# Side-chain replacements in an antibody Fv against a carrier domain-containing protein

Target, a carrier domain-containing protein: MPENAELRKVADFLATQPAAAEVTYDDLTRAKTREELGISSLNMILILVNYLKEHTGGTVALKPEWVSRLNDVEGILSVFREIDRESRTAASA

Starting Fv: VH: EVQLVESGGGLVQPGGSLRLSCAASGFTFKYSFMHWVRQAPGKGLEWVARINVAVGSTRYADSVKGRFTISADTSKNTAYLQMNSLRAEDTAVYYCARVGYDGGGGYRDFAYWGQGTLVTVSS VL: DIQMTQSPSSLSASVGDRVTITCRASQDLNEGLRKYLAWYQQKPGKAPKLLIYWASTLQSGVPSRFSGSGSGTDFTLTISSLQPEDFATYYCQQGQDGRSTFGQGTKVEIK

Backbone model:
């Protein structure tokens, strides 16, 4: 089976983050929860803030609703996906 | 208090097998990344393998890939290193080690180590 | 993999001396905002002890006489005033790309 491009992108970003540096693509394919990745809820929020800075240049603000979605891998992926979508919209305006 | 205790070392012939254990306490073992690092007599340190205990994903050094298997049993808070097809160059003290999950260390370095267990591969 | 070369392989020093150990990586160790370079102390028959991580950050409980510096391929561990308990072997370690490699070690002996 080919690699999931979304998971690869997230894995590559997490590898740059101190609190997630051990997380690999294989970990992401197997884990259901954030805790199974070894990432605390606070550190996941900080990782998300860094993603916003790096990938949107600060044009997309952190939304409080995202915090409740960071407890499982599918939620984390959905938040990253939403940020990417909003970044494209902001750049088009 | 974090404690890591290795066991299972001993004398084994070339081509033989041996299983090492690392009993863990003082932290949430299920959500940990556990590592094995070895040191040949009079030599430096060499990383060997790691496992994400929660999901069972693994990584290996090229020198041991295909011969060694890292695993974990959460019901016993224990990590294992199954070593097959042993060679003289596998002779070393084997340490289990853990990176900081809760902010100890820099997340890619080993803040916690066991005492080590000696494996001797000799005819 | 990234080769880590320490210098010197051994040195003799007296209590109170300033000691400097260097570590050179075969590739640039910058990864994002972090330099994944660590230093360990190891005494005979004991496991290594983490001293410094991210090149210059002191591990909790490590005396302030230990310091780390450097970037790119060249890194330094300094002991500002050597103490009797500091006679040991020191290792650098890189963690770039999630794969660890260690230097060959530097033995610090009493003169």

The site is an acidic stretch of helix and loop running roughly from A15 to N43 of the target. In the starting design, heavy F33 lies against target E22 and L37, heavy H35 hydrogen bonds to E22, and heavy Y31 rests on E35 and E36. CDR-H2 gathers around target D27, while light R34 and light W54 meet target P18.

Binder residues are labelled heavy or light, and all others belong to the target. Numbering is sequential along each chain and follows no antibody scheme. All structures and binding effects are model predictions, and experiments might show something different. Each variant is made from, and compared with, the best design so far, called the reference.

## Heavy S57Y

With tyrosine at heavy 57 in CDR-H2, the variant is predicted to bind far more weakly. The serine sits against D26 and R30 and hydrogen bonds to D27. The variant cannot be placed reliably on the target, so its contacts are unknown, but a bulky ring probably does not fit where a short hydroxyl reaches the carboxylate. Serine stays.

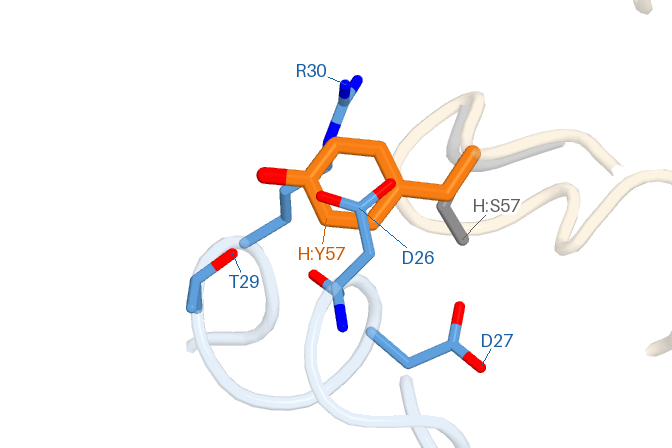
Heavy S57Y laid onto the reference pose near D26, D27 and R30, with the old side chain gray, the new one orange and target residues blue. Dashes in these pictures mark polar contacts in a single prediction; the discussion ignores those that don't recur across predictions.

## Heavy Y101L

Replacing heavy Y101 in CDR-H3 with leucine is expected to hurt binding. The tyrosine only grazes G38, and the variant has no dependable pose, so direct contacts do not explain the loss. The ring may help to shape the loop, and it is retained.

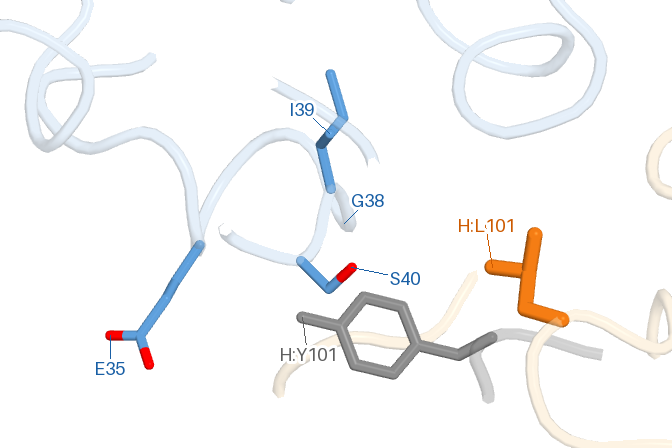
Heavy Y101L with target E35, G38, I39 and S40.

## Heavy N52Y

Much weaker binding is predicted for heavy N52Y in CDR-H2. The asparagine links two parts of the site, lying against D27 and hydrogen bonding to both D27 and the backbone of E36. The variant's pose is uncertain, but tyrosine is probably too large to reproduce this compact polar bridge. The starting design remains the reference.

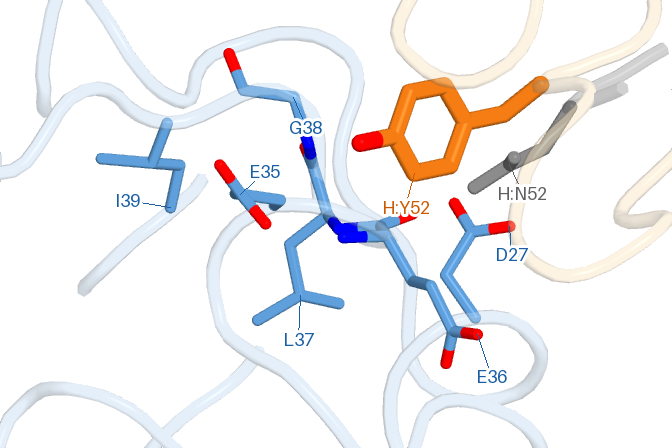
Heavy N52Y laid onto the reference pose near target D27, E36 and L37.

## Light E31R

The light E31R variant, altered in CDR-L1, is predicted to bind more tightly. Glutamate makes only marginal contact with A15, and arginine brushes A15 and T16 without forming a salt bridge. These contacts explain little, although exchanging a negative charge for a positive one plausibly suits an acidic site. This variant becomes the reference.

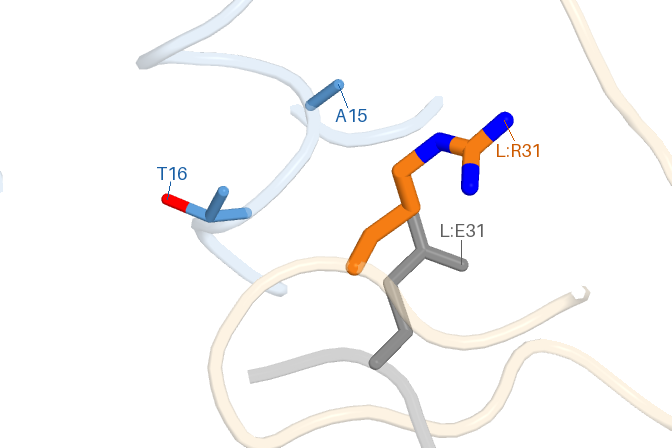
Light E31R beside target A15 and T16.

## Light R34Y

In the same loop, light R34Y is expected to help greatly. Both side chains rest on P18, so the likely difference is the quality of that contact. A flat aromatic ring stacks well against proline and has less flexibility to lose than arginine. The tyrosine is carried forward with light R31.

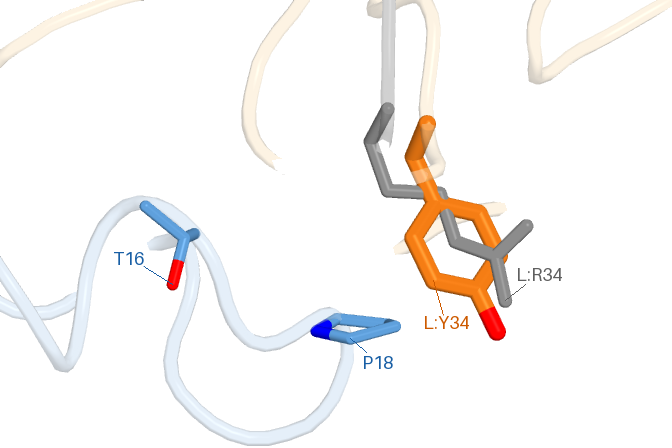
Light R34Y with target T16 and P18.

## Heavy G103L

Tighter binding is predicted when heavy G103 in CDR-H3 becomes leucine. Neither residue holds a steady contact with the target, and a hydrogen bond from heavy R108 to the A21 backbone is lost, so the contacts do not account for the gain. Leucine may restrict a flexible loop. It joins the two light-chain replacements in the reference.

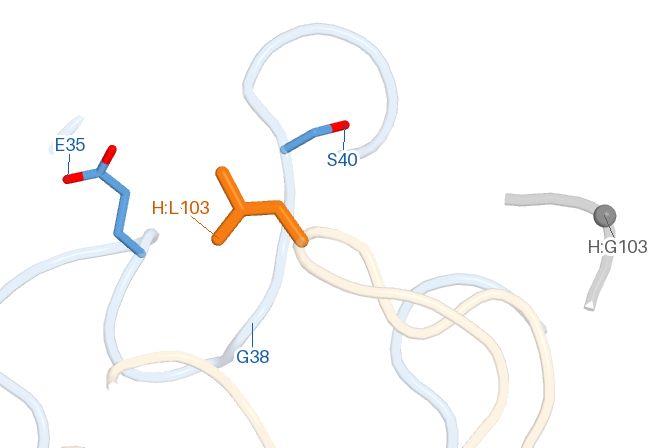
Heavy G103L near target E35, G38 and S40, with the previous binder laid onto the new pose.

## Heavy F33Y

Heavy F33Y in CDR-H1 leaves predicted binding about the same. The ring still lies against E22 and L37, and the tyrosine adds a hydrogen bond to the L37 backbone. However, heavy N52 loses its bond to D27, and the two effects may cancel. Phenylalanine is kept.

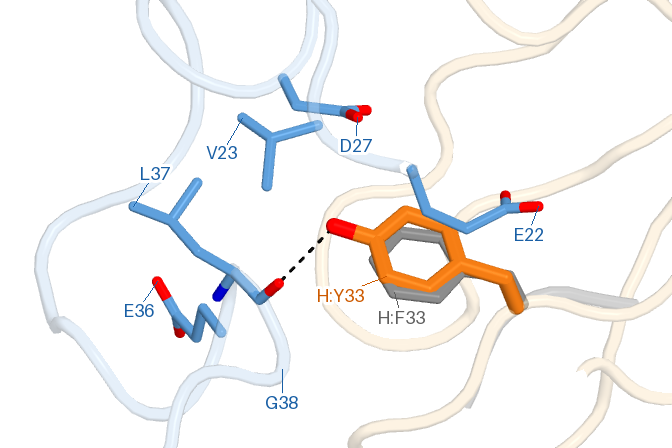
Heavy F33Y among target E22, D27 and L37.

## Heavy G104L

Leucine at heavy 104 in CDR-H3 is expected neither to help nor to hurt. The glycine's glancing contact with N43 becomes a hydrogen bond from the binder's backbone. That bond does not use the leucine side chain and apparently brings little net benefit, so the reference is unchanged.

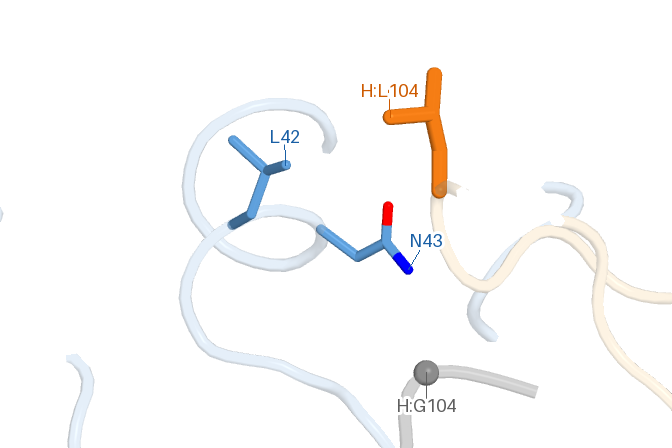
Heavy G104L near target L42 and N43, with the previous binder laid onto the new pose.

## Heavy F33I

The heavy F33I variant is predicted to bind more weakly. Isoleucine keeps the contact with E22 but no longer reaches L37. The hydrogen bonds from heavy H35 to E22 and from heavy N52 to the E36 backbone disappear, as does the packing of heavy R59 against T24, while the heavy G104 backbone gains a bond to N43. The phenyl ring, which stays, appears to fill this space and position its polar neighbours.

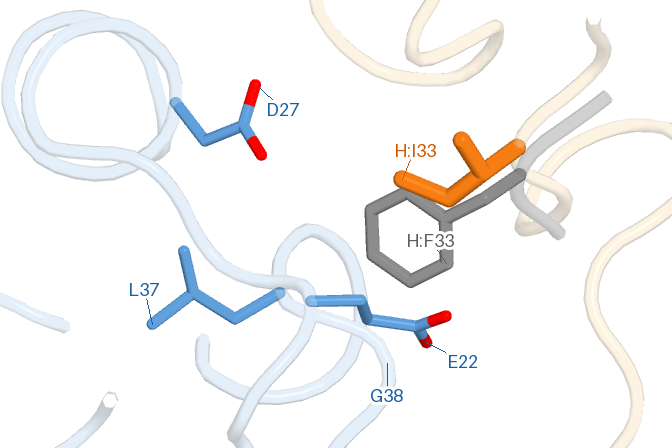
Heavy F33I with target E22, D27, L37 and G38.

## Heavy S57Q

Predicted binding is essentially unchanged by heavy S57Q. Glutamine gives up the serine's hydrogen bond to D27 but lies against D26, D27 and R30. A flexible, neutral side chain seems able to compensate through packing. The replacement is not adopted.

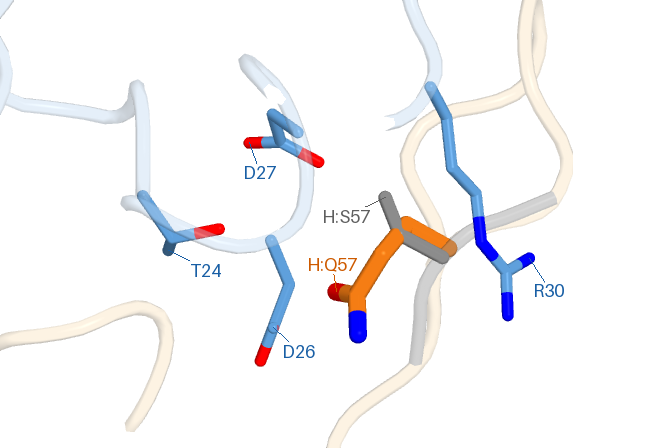
Heavy S57Q beside target D26, D27 and R30.

## Heavy D109G

Heavy D109G in CDR-H3 makes little difference to predicted binding. Neither residue engages the target consistently, although the variant loses a salt bridge between heavy R50 and E22. Any benefit from removing a negative charge may be offset by that loss. Aspartate remains.

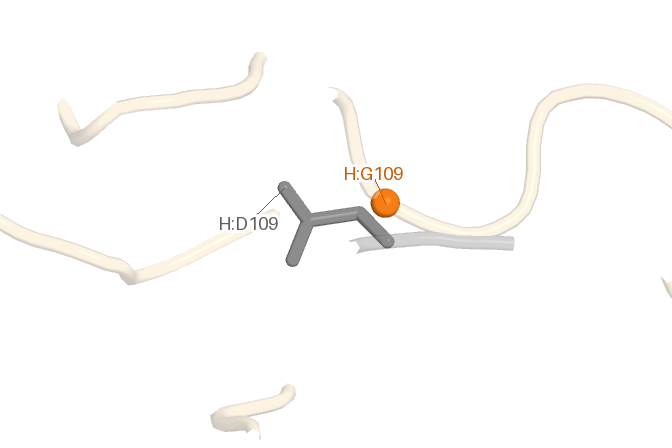
Heavy D109G, with no target residue close enough to be drawn.

## Heavy S57K

Lysine at heavy 57 is expected to hurt severely. The serine's hydroxyl is removed from beside D27, and no reliable pose emerges. Although D26 and D27 are acidic, this position also lies against R30, with heavy R50 and heavy R59 serving the same patch. Since glutamine is tolerated, misplaced positive charge is a likelier cause than length alone. The reference keeps serine.

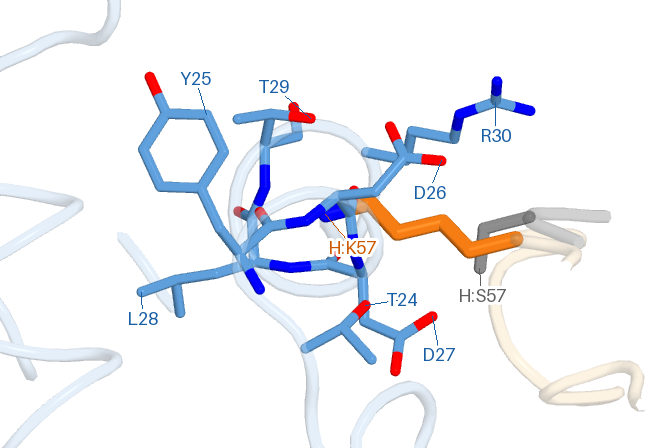
Heavy S57K laid onto the reference pose near target D26, D27 and R30.

## Heavy Y107L

The heavy Y107L variant is predicted to bind about as well as the reference. This CDR-H3 tyrosine rests on P18 and A19 in the starting design but only skims P18 in the current reference. Leucine makes similarly faint contact with P18, A19 and E22, suggesting a peripheral position, and is not carried forward.

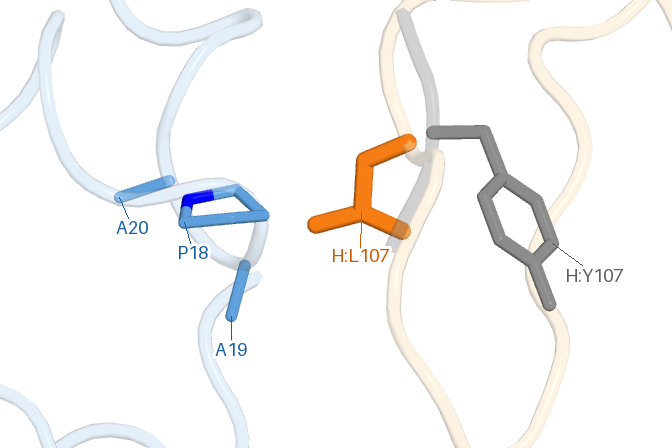
Heavy Y107L near target P18, A19 and A20.

## Light R31K

No appreciable change in binding is expected from light R31K. Lysine, like arginine, just reaches A15 and T16. Their equivalence supports the inference that charge matters more here than a particular side-chain geometry. Arginine is retained.

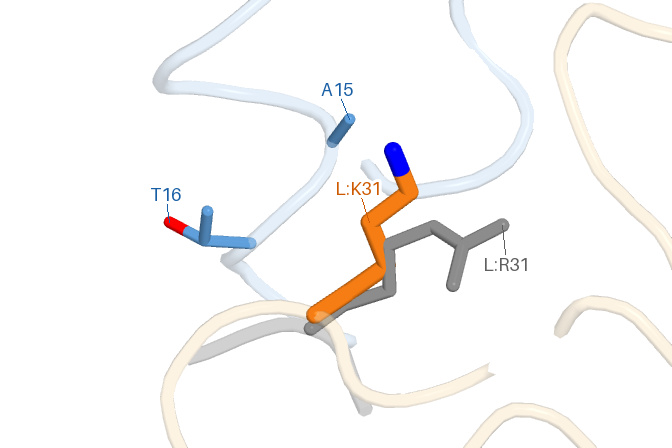
Light R31K beside target A15 and T16.

## Heavy F33W

With tryptophan at heavy 33, the variant is predicted to bind far more weakly. The indole keeps E22 and L37, adds V23 and G38, and hydrogen bonds to D27. Yet heavy N52 loses its bond to the E36 backbone and heavy R59 no longer lies against T24, both losses also seen with isoleucine. The larger ring probably gains its contacts by disturbing the fit of CDR-H2, and phenylalanine stays.

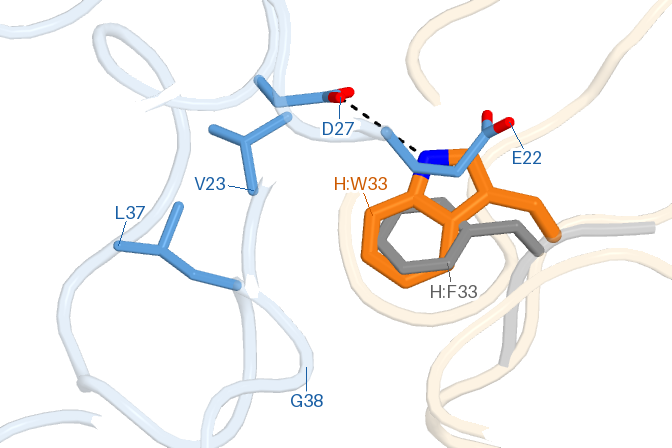
Heavy F33W among target E22, V23, D27, L37 and G38.

## Final design and site preferences

The best design combines light E31R, light R34Y and heavy G103L. It has a confidently modelled interface and is predicted to bind far more tightly than the starting Fv.

Final Fv: VH: EVQLVESGGGLVQPGGSLRLSCAASGFTFKYSFMHWVRQAPGKGLEWVARINVAVGSTRYADSVKGRFTISADTSKNTAYLQMNSLRAEDTAVYYCARVGYDLGGGYRDFAYWGQGTLVTVSS VL: DIQMTQSPSSLSASVGDRVTITCRASQDLNRGLYKYLAWYQQKPGKAPKLLIYWASTLQSGVPSRFSGSGSGTDFTLTISSLQPEDFATYYCQQGQDGRSTFGQGTKVEIK

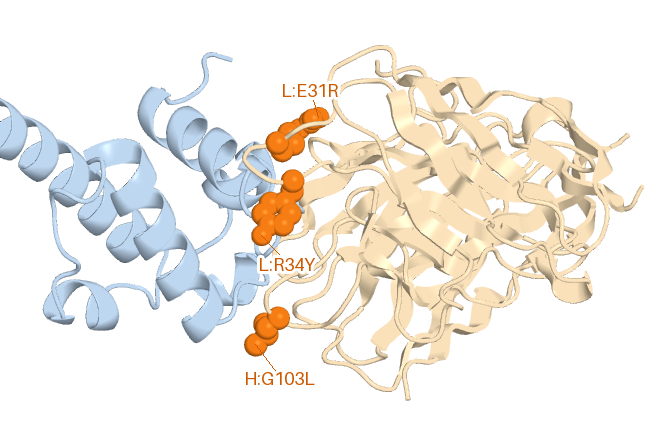
The final complex, with the target pale blue, the binder pale orange and side chains that differ from the start as orange spheres.

The predictions favor a closely fitted polar network around the target's acidic residues. Heavy R50 forms salt bridges with E22 and D27, heavy R59 pairs with D26, and heavy H35, N52 and S57 supply hydrogen bonds. Heavy Y31, A54 and V55 cover the region around E36. Among the positions varied, heavy 52 favors asparagine over tyrosine, and heavy 57 accepts neutral, polar serine or glutamine. Heavy 33 needs a ring the size of phenylalanine or tyrosine against E22 and L37.

Away from this core, the predictions favor tyrosine at light 34, joining light W54 against P18, and a basic residue at light 31. Tyrosine at heavy 101 and leucine at heavy 103 are also preferred, despite little or no direct contact. The changes to avoid are bulky rings at heavy 52 or 57, lysine at heavy 57, and isoleucine or tryptophan at heavy 33. Extra contacts are not expected to help when they come at the cost of the hydrogen bonds made by heavy N52.